# Substitutions in a minibinder against a Nocardia PPOX class F420-dependent enzyme

A tryptophan in an arginine-bearing loop marked the binding site on the target, a PPOX class F420-dependent enzyme from Nocardia. Beside it lay a helical stretch rich in leucine and methionine.

Target sequence: MLWWDASTVRVTRSVASGPWPTVAHLVIPIDRGQLAFRLSSGSSEARQLARDPRVIVQAGDWRGRPAVGSRQHQGVAEVVHAGPLFDKITAGLELKYGMRLGLAELYHRMALGSAPYGDLAVVVTVHETALMPPVG

Starting binder sequence: DKTIEEFYEYLAEKYGEDFAKTSKEFMDAIEEIFTGESLPPDVDPVEYLVEKFGESEFLRQYDVLMREMEKFFNQ

A model of the two together, with the target as the first chain:
């Protein structure tokens, strides 16, 4: 339910010595312990995830800020090209977001013009770090 | 080579200047939802736009913009 209830997922990529880039995406759960989102094949994010699949994911709000009470999780990304899994992810996003998916597409086109929108998908397998909750 | 300003000019020519002005206001509101600081956190984009423009205008703008932006920028 975590990823079904989240407005977005914040995806932070591991890069060498710098601040790690974080991008928010519309998100669905796809299987137990897995989430999925779509991105542009023309993005540096797509290239970087193909080369280094390690990510940190966190539930986000519509502006891509951390959702209240959310935690960061480590995960491993896999890029998904056109095919049955891509279609399943697209259908899931349409079911969860409805017209909100179209509003995000309009924003993308306003900001980025001709760049493709949502033509690749990513599945993240979430690997939870064991954390002891505070007593109290 | 196509810009958002050229898109609004195209809309004005095809649908009239008043429509294009409303389209620009609609897109500005979308930008405010995803990037602005003046709204409460996590406000639902559809509910906000319907409240701001009314349901009829929301649906009209959504339908035209989804179709026309794809066509204009993917030519």
């Amino acid at each position: 339910m975590l990823w079904w209830d989240a407005s977005t997922v914040r995806v932070t990529r591991s890069v060498a010595s710098g601040p790690w880039p974080t991008v928010a995406h519309l998100v669905i759960p796809i299987d137990r312990g897995q989430l999925a989102f779509r991105l542009s094949s023309g993005s540096s994010e797509a290239r970087q995830l193909a080369r280094d699949p390690r990510v940190i994911v966190q539930a986000g709000d519509w502006r891509g800020r951390p959702a209240v009470g959310s935690r960061q999780h480590q995960g491993v990304a896999e890029v998904v090209h056109a095919g049955p899994l891509f279609d399943k992810i697209t259908a899931g996003l349409e079911l969860k977001y409805g017209m909100r998916l179209g509003l995000a597409e309009l924003y993308h086109r306003m900001a980025l013009g001709s760049a493709p929108y949502g033509d690749l998908a990513v599945v993240v397998t979430v690997h939870e770090t064991a954390l002891m909750p505070p007593v109290g | 080579d196509k810009t958002i300003e050229e898109f609004y000019e195209y809309l004005a020519e095809k649908y009239g200047e008043d429509f294009a002005k409303t389209s620009k206001e609609f897109m500005d509101a979308i930008e405010e939802i995803f990037t602005g600081e003046s709204l409460p956190p996590d406000v639902d984009p559809v509910e906000y736009l319907v409240e701001k423009f009314g349901e009829s205008e929301f649906l009209r703008q959504y339908d035209v913009l989804m179709r026309e932006m794809e066509k204009f920028f993917n030519q």

The 75-residue binder met this surface mainly through helices 2 to 4 and the loop after helix 2. All structures and outcomes were computed, not measured, and real binding may differ. Each mutant was compared with its parent, the best design up to that point.

## D44E

Predicted affinity following D44E was about unchanged. In the binder's loop, Asp44 formed a salt bridge with target Arg100. The longer glutamate kept that bridge and also packed against the arginine, so either acid appeared to serve.

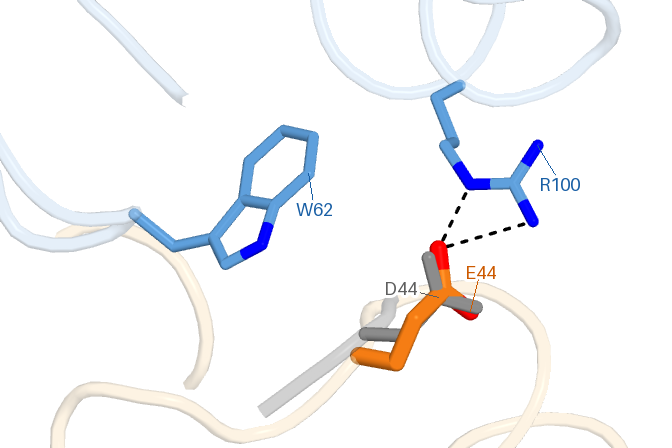
D44E beside target Trp62 and Arg100, with the old side chain gray, the new one orange and target residues blue. Dashes in these pictures mark polar contacts in a single prediction; only those that persist from model to model count as bonds in the text.

## L65E

Checked in silico, L65E looked like a wash. Glutamate in binder helix 4 rested against target Leu106 as leucine had, presumably through its nonpolar stem. Elsewhere, binder Asn74 gained a hydrogen bond to target Arg109, while binder Phe26 and Phe58 left target Leu103.

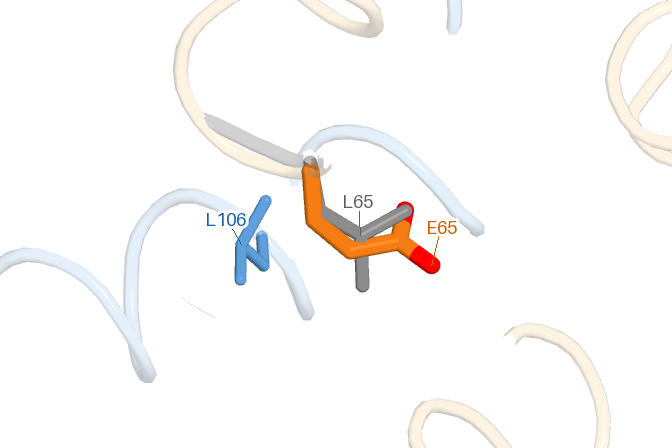
L65E with target Leu106.

## I30V

The I30V mutant was predicted to associate about as readily as the parent. Ile30 in binder helix 2 touched target Leu103, Leu106 and Tyr107, whereas the shorter valine reached only Tyr107. New contacts from binder Phe34 to target Leu103 and binder Asn74 to target Arg109 may have compensated.

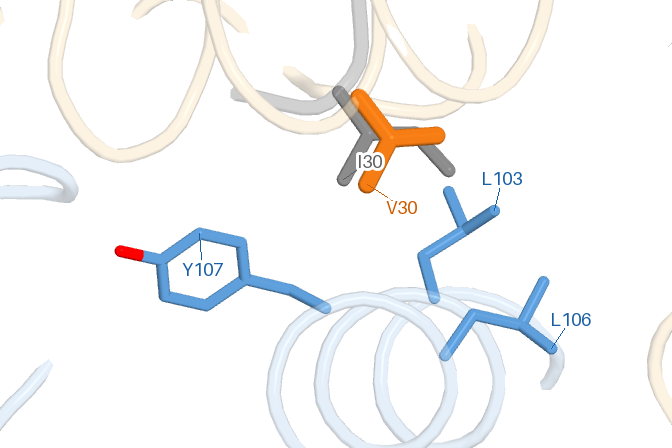
I30V among target Leu103, Leu106 and Tyr107.

## D44Q

Computed affinity after D44Q turned out lower. The loop's salt bridge to target Arg100 disappeared, and glutamine found no lasting partner. Among other shifts, binder Glu37 lost its bridge to target Arg65. Since the similarly sized glutamate had been tolerated, the missing negative charge was the likely cause.

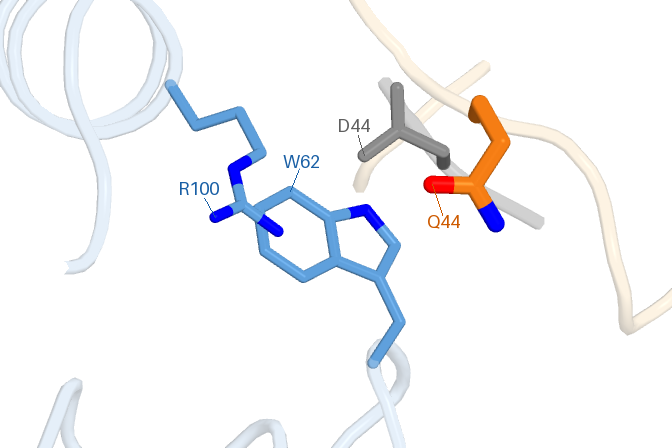
D44Q beside target Trp62 and Arg100.

## Y62N

In silico, Y62N looked like a downgrade. Tyr62 in binder helix 4 lay across target Met99, Gly102 and Leu103, while asparagine only grazed target Met99, Leu103 and Leu106. A broad ring probably covered the shallow surface around the glycine better than a small polar amide could.

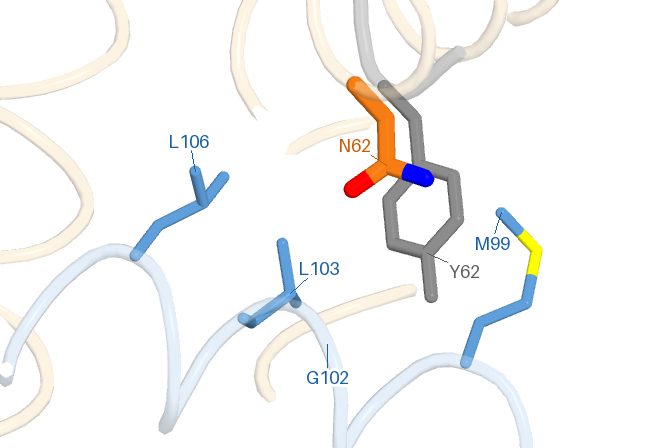
Y62N facing target Met99, Gly102, Leu103 and Leu106.

## D42N

The modelled D42N mutant bound about as readily as the parent. Both versions of this binder loop residue touched target Asp61 and hydrogen-bonded to target Ser7 and the backbone of target Trp62. These interactions apparently needed no charge.

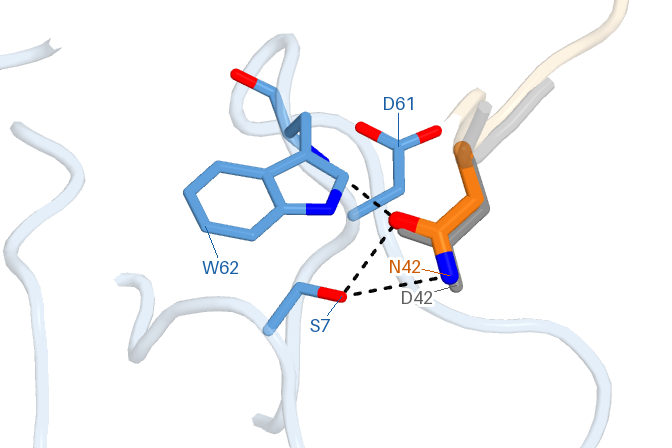
D42N with target Ser7, Asp61 and Trp62.

## G36R

Predicted affinity following G36R stayed about level. The binder's loop glycine had made a backbone hydrogen bond to target Arg63. Arginine lost it and sat near the like charge of target Arg10, and binder Glu37 lost its bridge to target Arg65. Added packing by binder Asp42 and Asp44 may have offset these costs.

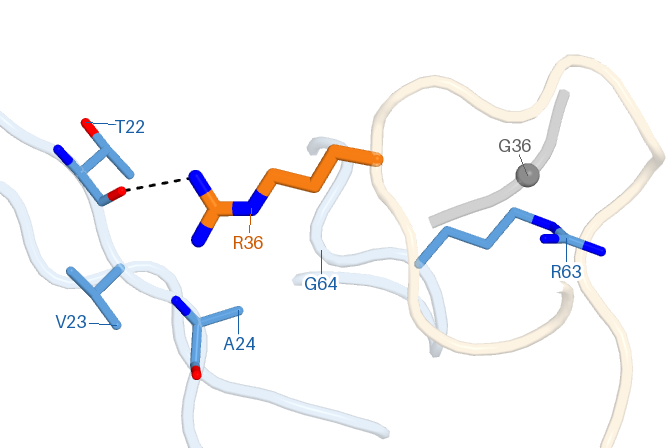
G36R near target Thr22, Val23, Ala24, Arg63 and Gly64, with the old binder overlaid on the new pose.

## F34Y

Checked computationally, F34Y made little difference. Phe34 in binder helix 2 contacted target Trp62, Ala104 and Tyr107, and the more polar tyrosine kept only Tyr107. The contacts did not explain why this loss was tolerated.

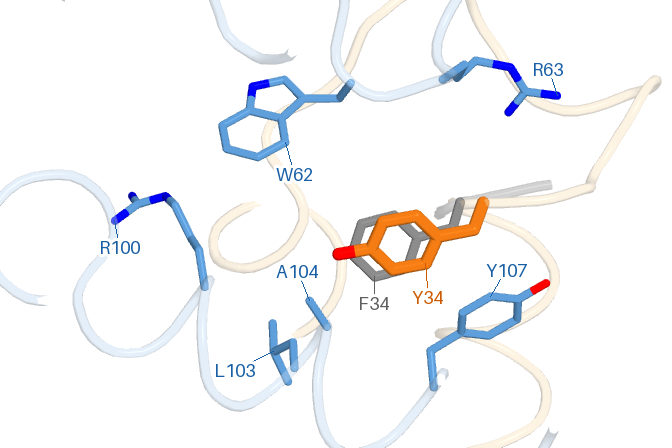
F34Y amid target Trp62, Arg63, Arg100, Leu103, Ala104 and Tyr107.

## L49I

The L49I mutant was expected to associate much like the parent. Either isomer in binder helix 3 leaned on target Leu103, suggesting that this hydrophobic contact was insensitive to where the side chain branched.

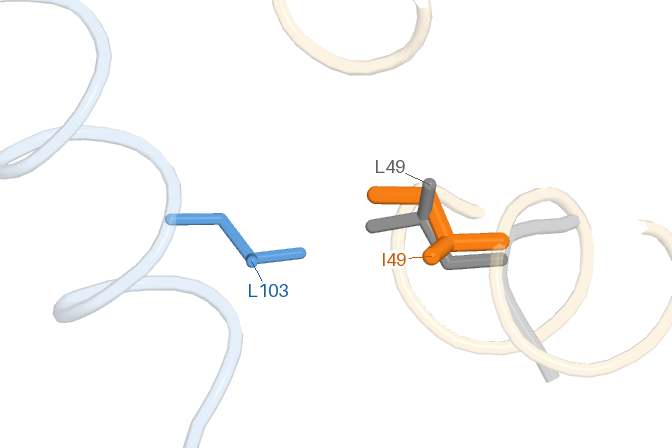
L49I against target Leu103.

## E70R

Predicted affinity following E70R turned out higher. Glu70 in binder helix 4 had sat close to another acid, target Glu105. Arginine packed against that residue and formed a salt bridge with it, and binder Met66 gained contact with it too. Turning repulsion into attraction probably explained the gain. This mutant became the parent.

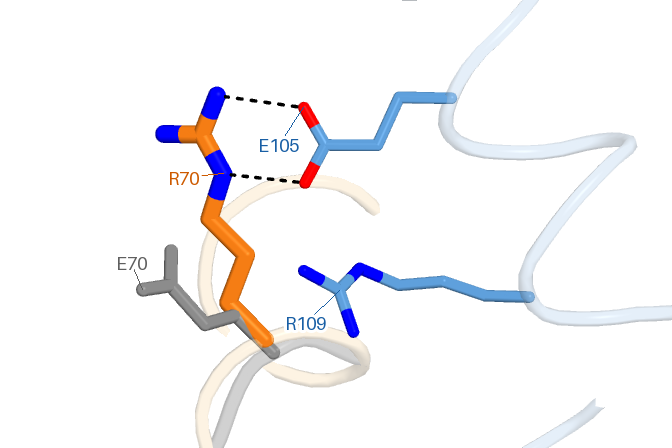
E70R with target Glu105 and Arg109.

## D28E

Modelled on the E70R parent, D28E looked like a wash. Neither acid at this position in binder helix 2 held a contact with the target. Binder Phe73 newly touched target Ser114, without evident benefit.

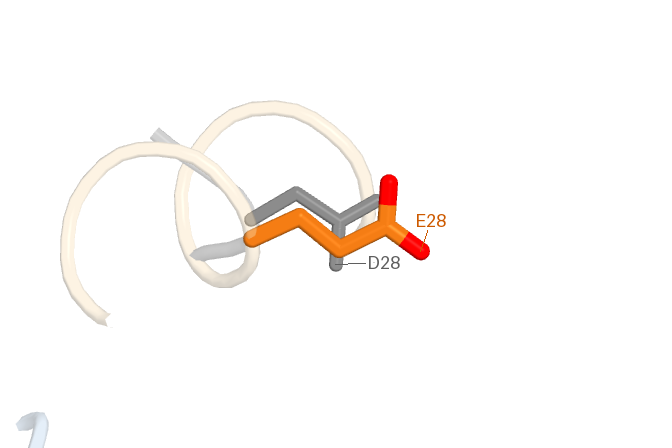
D28E, with no target residue near enough to draw.

## F26I

The F26I mutant was computed to bind about as readily as the parent. Phe26 in binder helix 2 touched target Leu103, but the smaller isoleucine made no stable contact. Binder Phe34 and Phe58 both settled onto that leucine, possibly standing in for the missing ring.

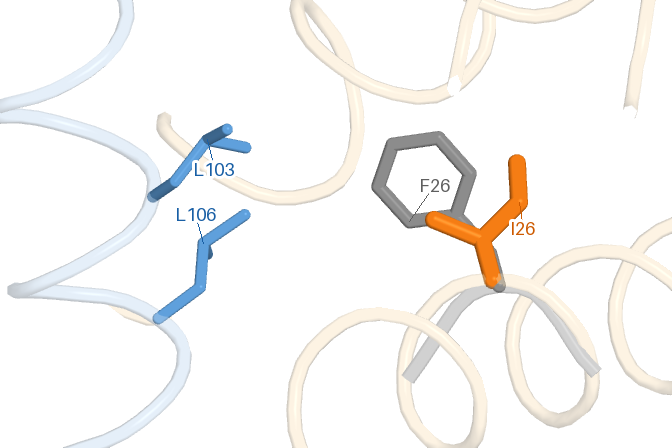
F26I near target Leu103 and Leu106.

## F34I

Modelled affinity after F34I was essentially unchanged. Like tyrosine at this helix 2 position, isoleucine kept target Tyr107 and gave up target Trp62 and Ala104. Binder Ile30 and Thr35 also lost some packing. Together, the two variants suggested that a bulky side chain reaching target Tyr107 was sufficient.

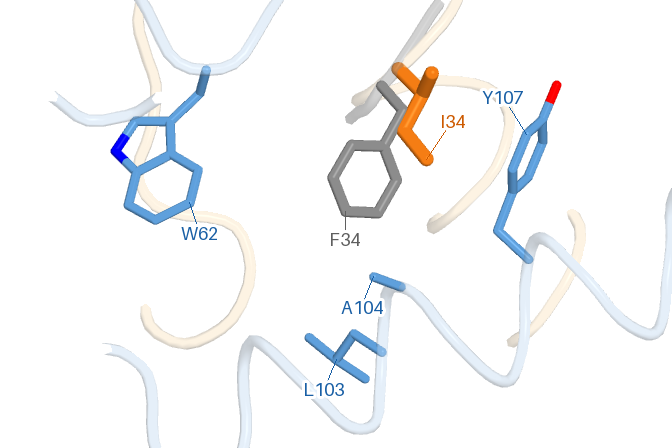
F34I among target Trp62, Leu103, Ala104 and Tyr107.

## L39D

In silico, L39D looked neutral. Leu39 in the binder's loop had a backbone hydrogen bond to target Arg63, whereas aspartate formed a salt bridge with target Arg65. Binder Asp42 also came near the like charge of target Asp61, so gains and losses may have cancelled.

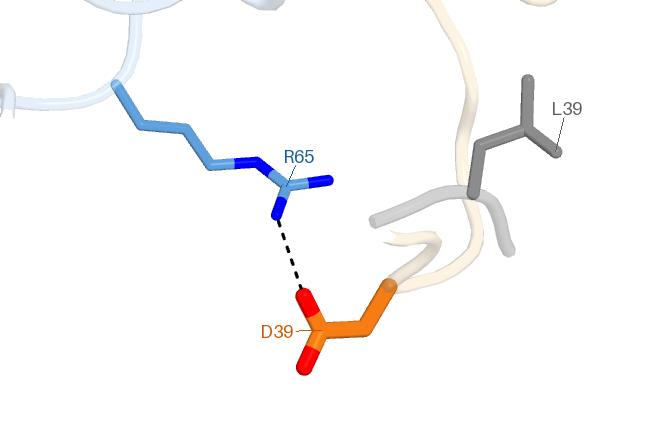
L39D beside target Arg65, with the old binder overlaid on the new pose.

## I33A

The I33A mutant was predicted to associate more readily than the parent. Ile33 in binder helix 2 had only brushed target Arg63, while alanine made a backbone hydrogen bond to it. Binder Leu39 now packed against that arginine, binder Glu37 gained a backbone hydrogen bond to target Arg65, and binder Phe34 moved from target Trp62 to target Leu103. Binder Thr35 lost its hold on target Tyr107, and binder Gly36 its bond to target Arg63.

Removing bulk probably let the binder's loop settle better against the target's. I33A was carried forward alongside E70R in the new parent.

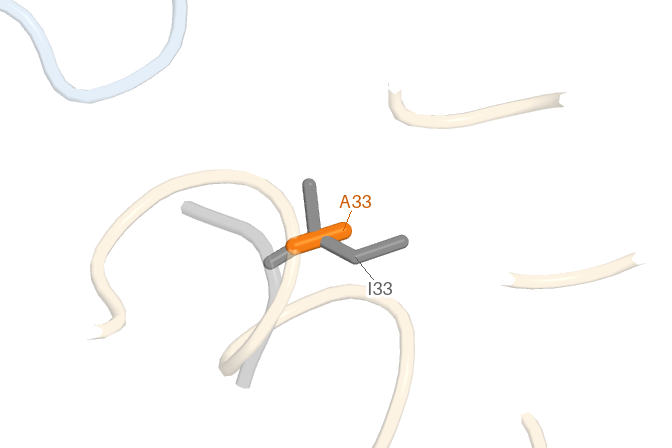
I33A, with no target residue near enough to draw.

## V46F

Computed affinity following V46F remained about the same. Valine and phenylalanine in binder helix 3 both lay against target Met99 and Arg100, so the larger ring fitted but found no new partner.

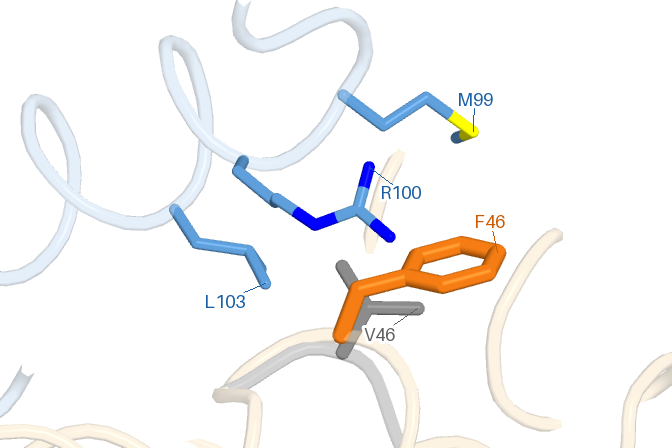
V46F with target Met99, Arg100 and Leu103.

## G36L

Checked in silico, G36L looked no better or worse. In this parent, the binder's loop glycine only skimmed target Arg63 and Arg65, and leucine skimmed just Arg63. As with G36R, the side chain seemed to matter little.

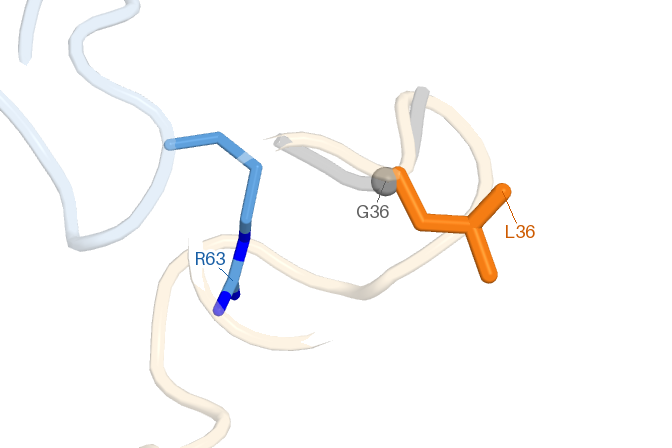
G36L beside target Arg63.

## E37Q

The E37Q mutant was expected to bind about as readily as the parent. Glutamine kept the binder loop's backbone hydrogen bond to target Arg65 and added packing there, while binder Phe34 lost contact with target Tyr107. A backbone bond needs no side-chain charge, which may explain the tolerance.

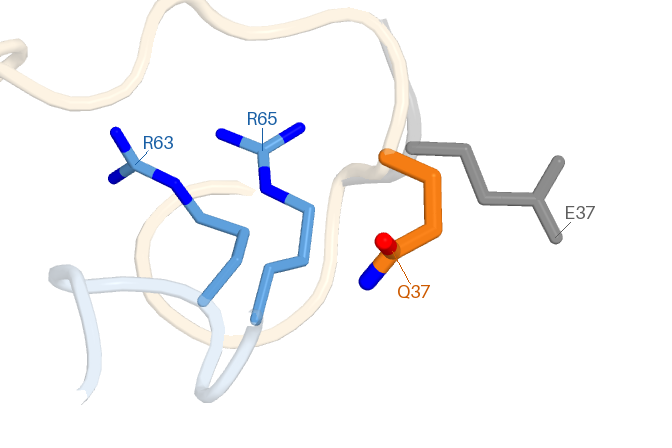
E37Q with target Arg63 and Arg65.

## The best design

The best design combined I33A and E70R and was predicted to bind far better than the starting binder, with a confidently modelled interface.

Final binder sequence: DKTIEEFYEYLAEKYGEDFAKTSKEFMDAIEEAFTGESLPPDVDPVEYLVEKFGESEFLRQYDVLMREMRKFFNQ

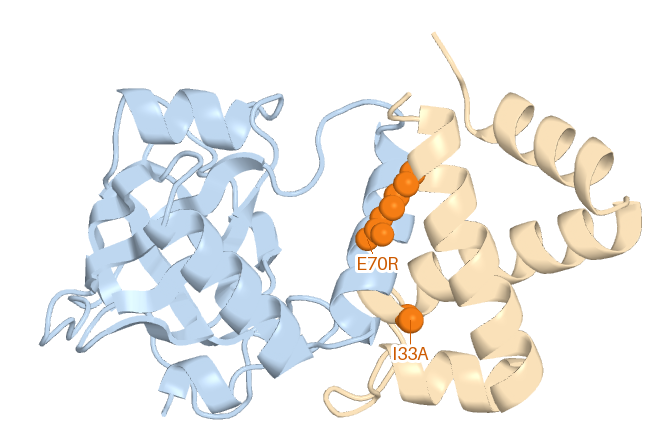
The final complex, with the target pale blue, the binder pale orange and the I33A and E70R side chains as orange spheres.

## What this target wants from a binder

The predictions favored a hydrophobic face over target Met99, Leu103, Leu106, Tyr107 and Met110, supplied largely by binder Met27, Ile30, Phe34, Val46, Leu49, Tyr62 and Met66. Positions 30, 34, 46 and 49 accepted other largely nonpolar side chains, while position 62 favored its aromatic ring over a small amide.

Around that face, they favored complementary charges: an acid at binder position 44 for target Arg100, and arginine at binder position 70 for target Glu105. At target Arg63 and Arg65, they favored backbone hydrogen bonds, apparently helped by a small residue at binder position 33. Adding an acid at binder position 39 or bulk at 36 brought no predicted gain.

The choices to avoid, on these predictions, were a neutral amide at binder position 44, a small polar residue at 62, a bulky isoleucine at 33 and an acid at 70.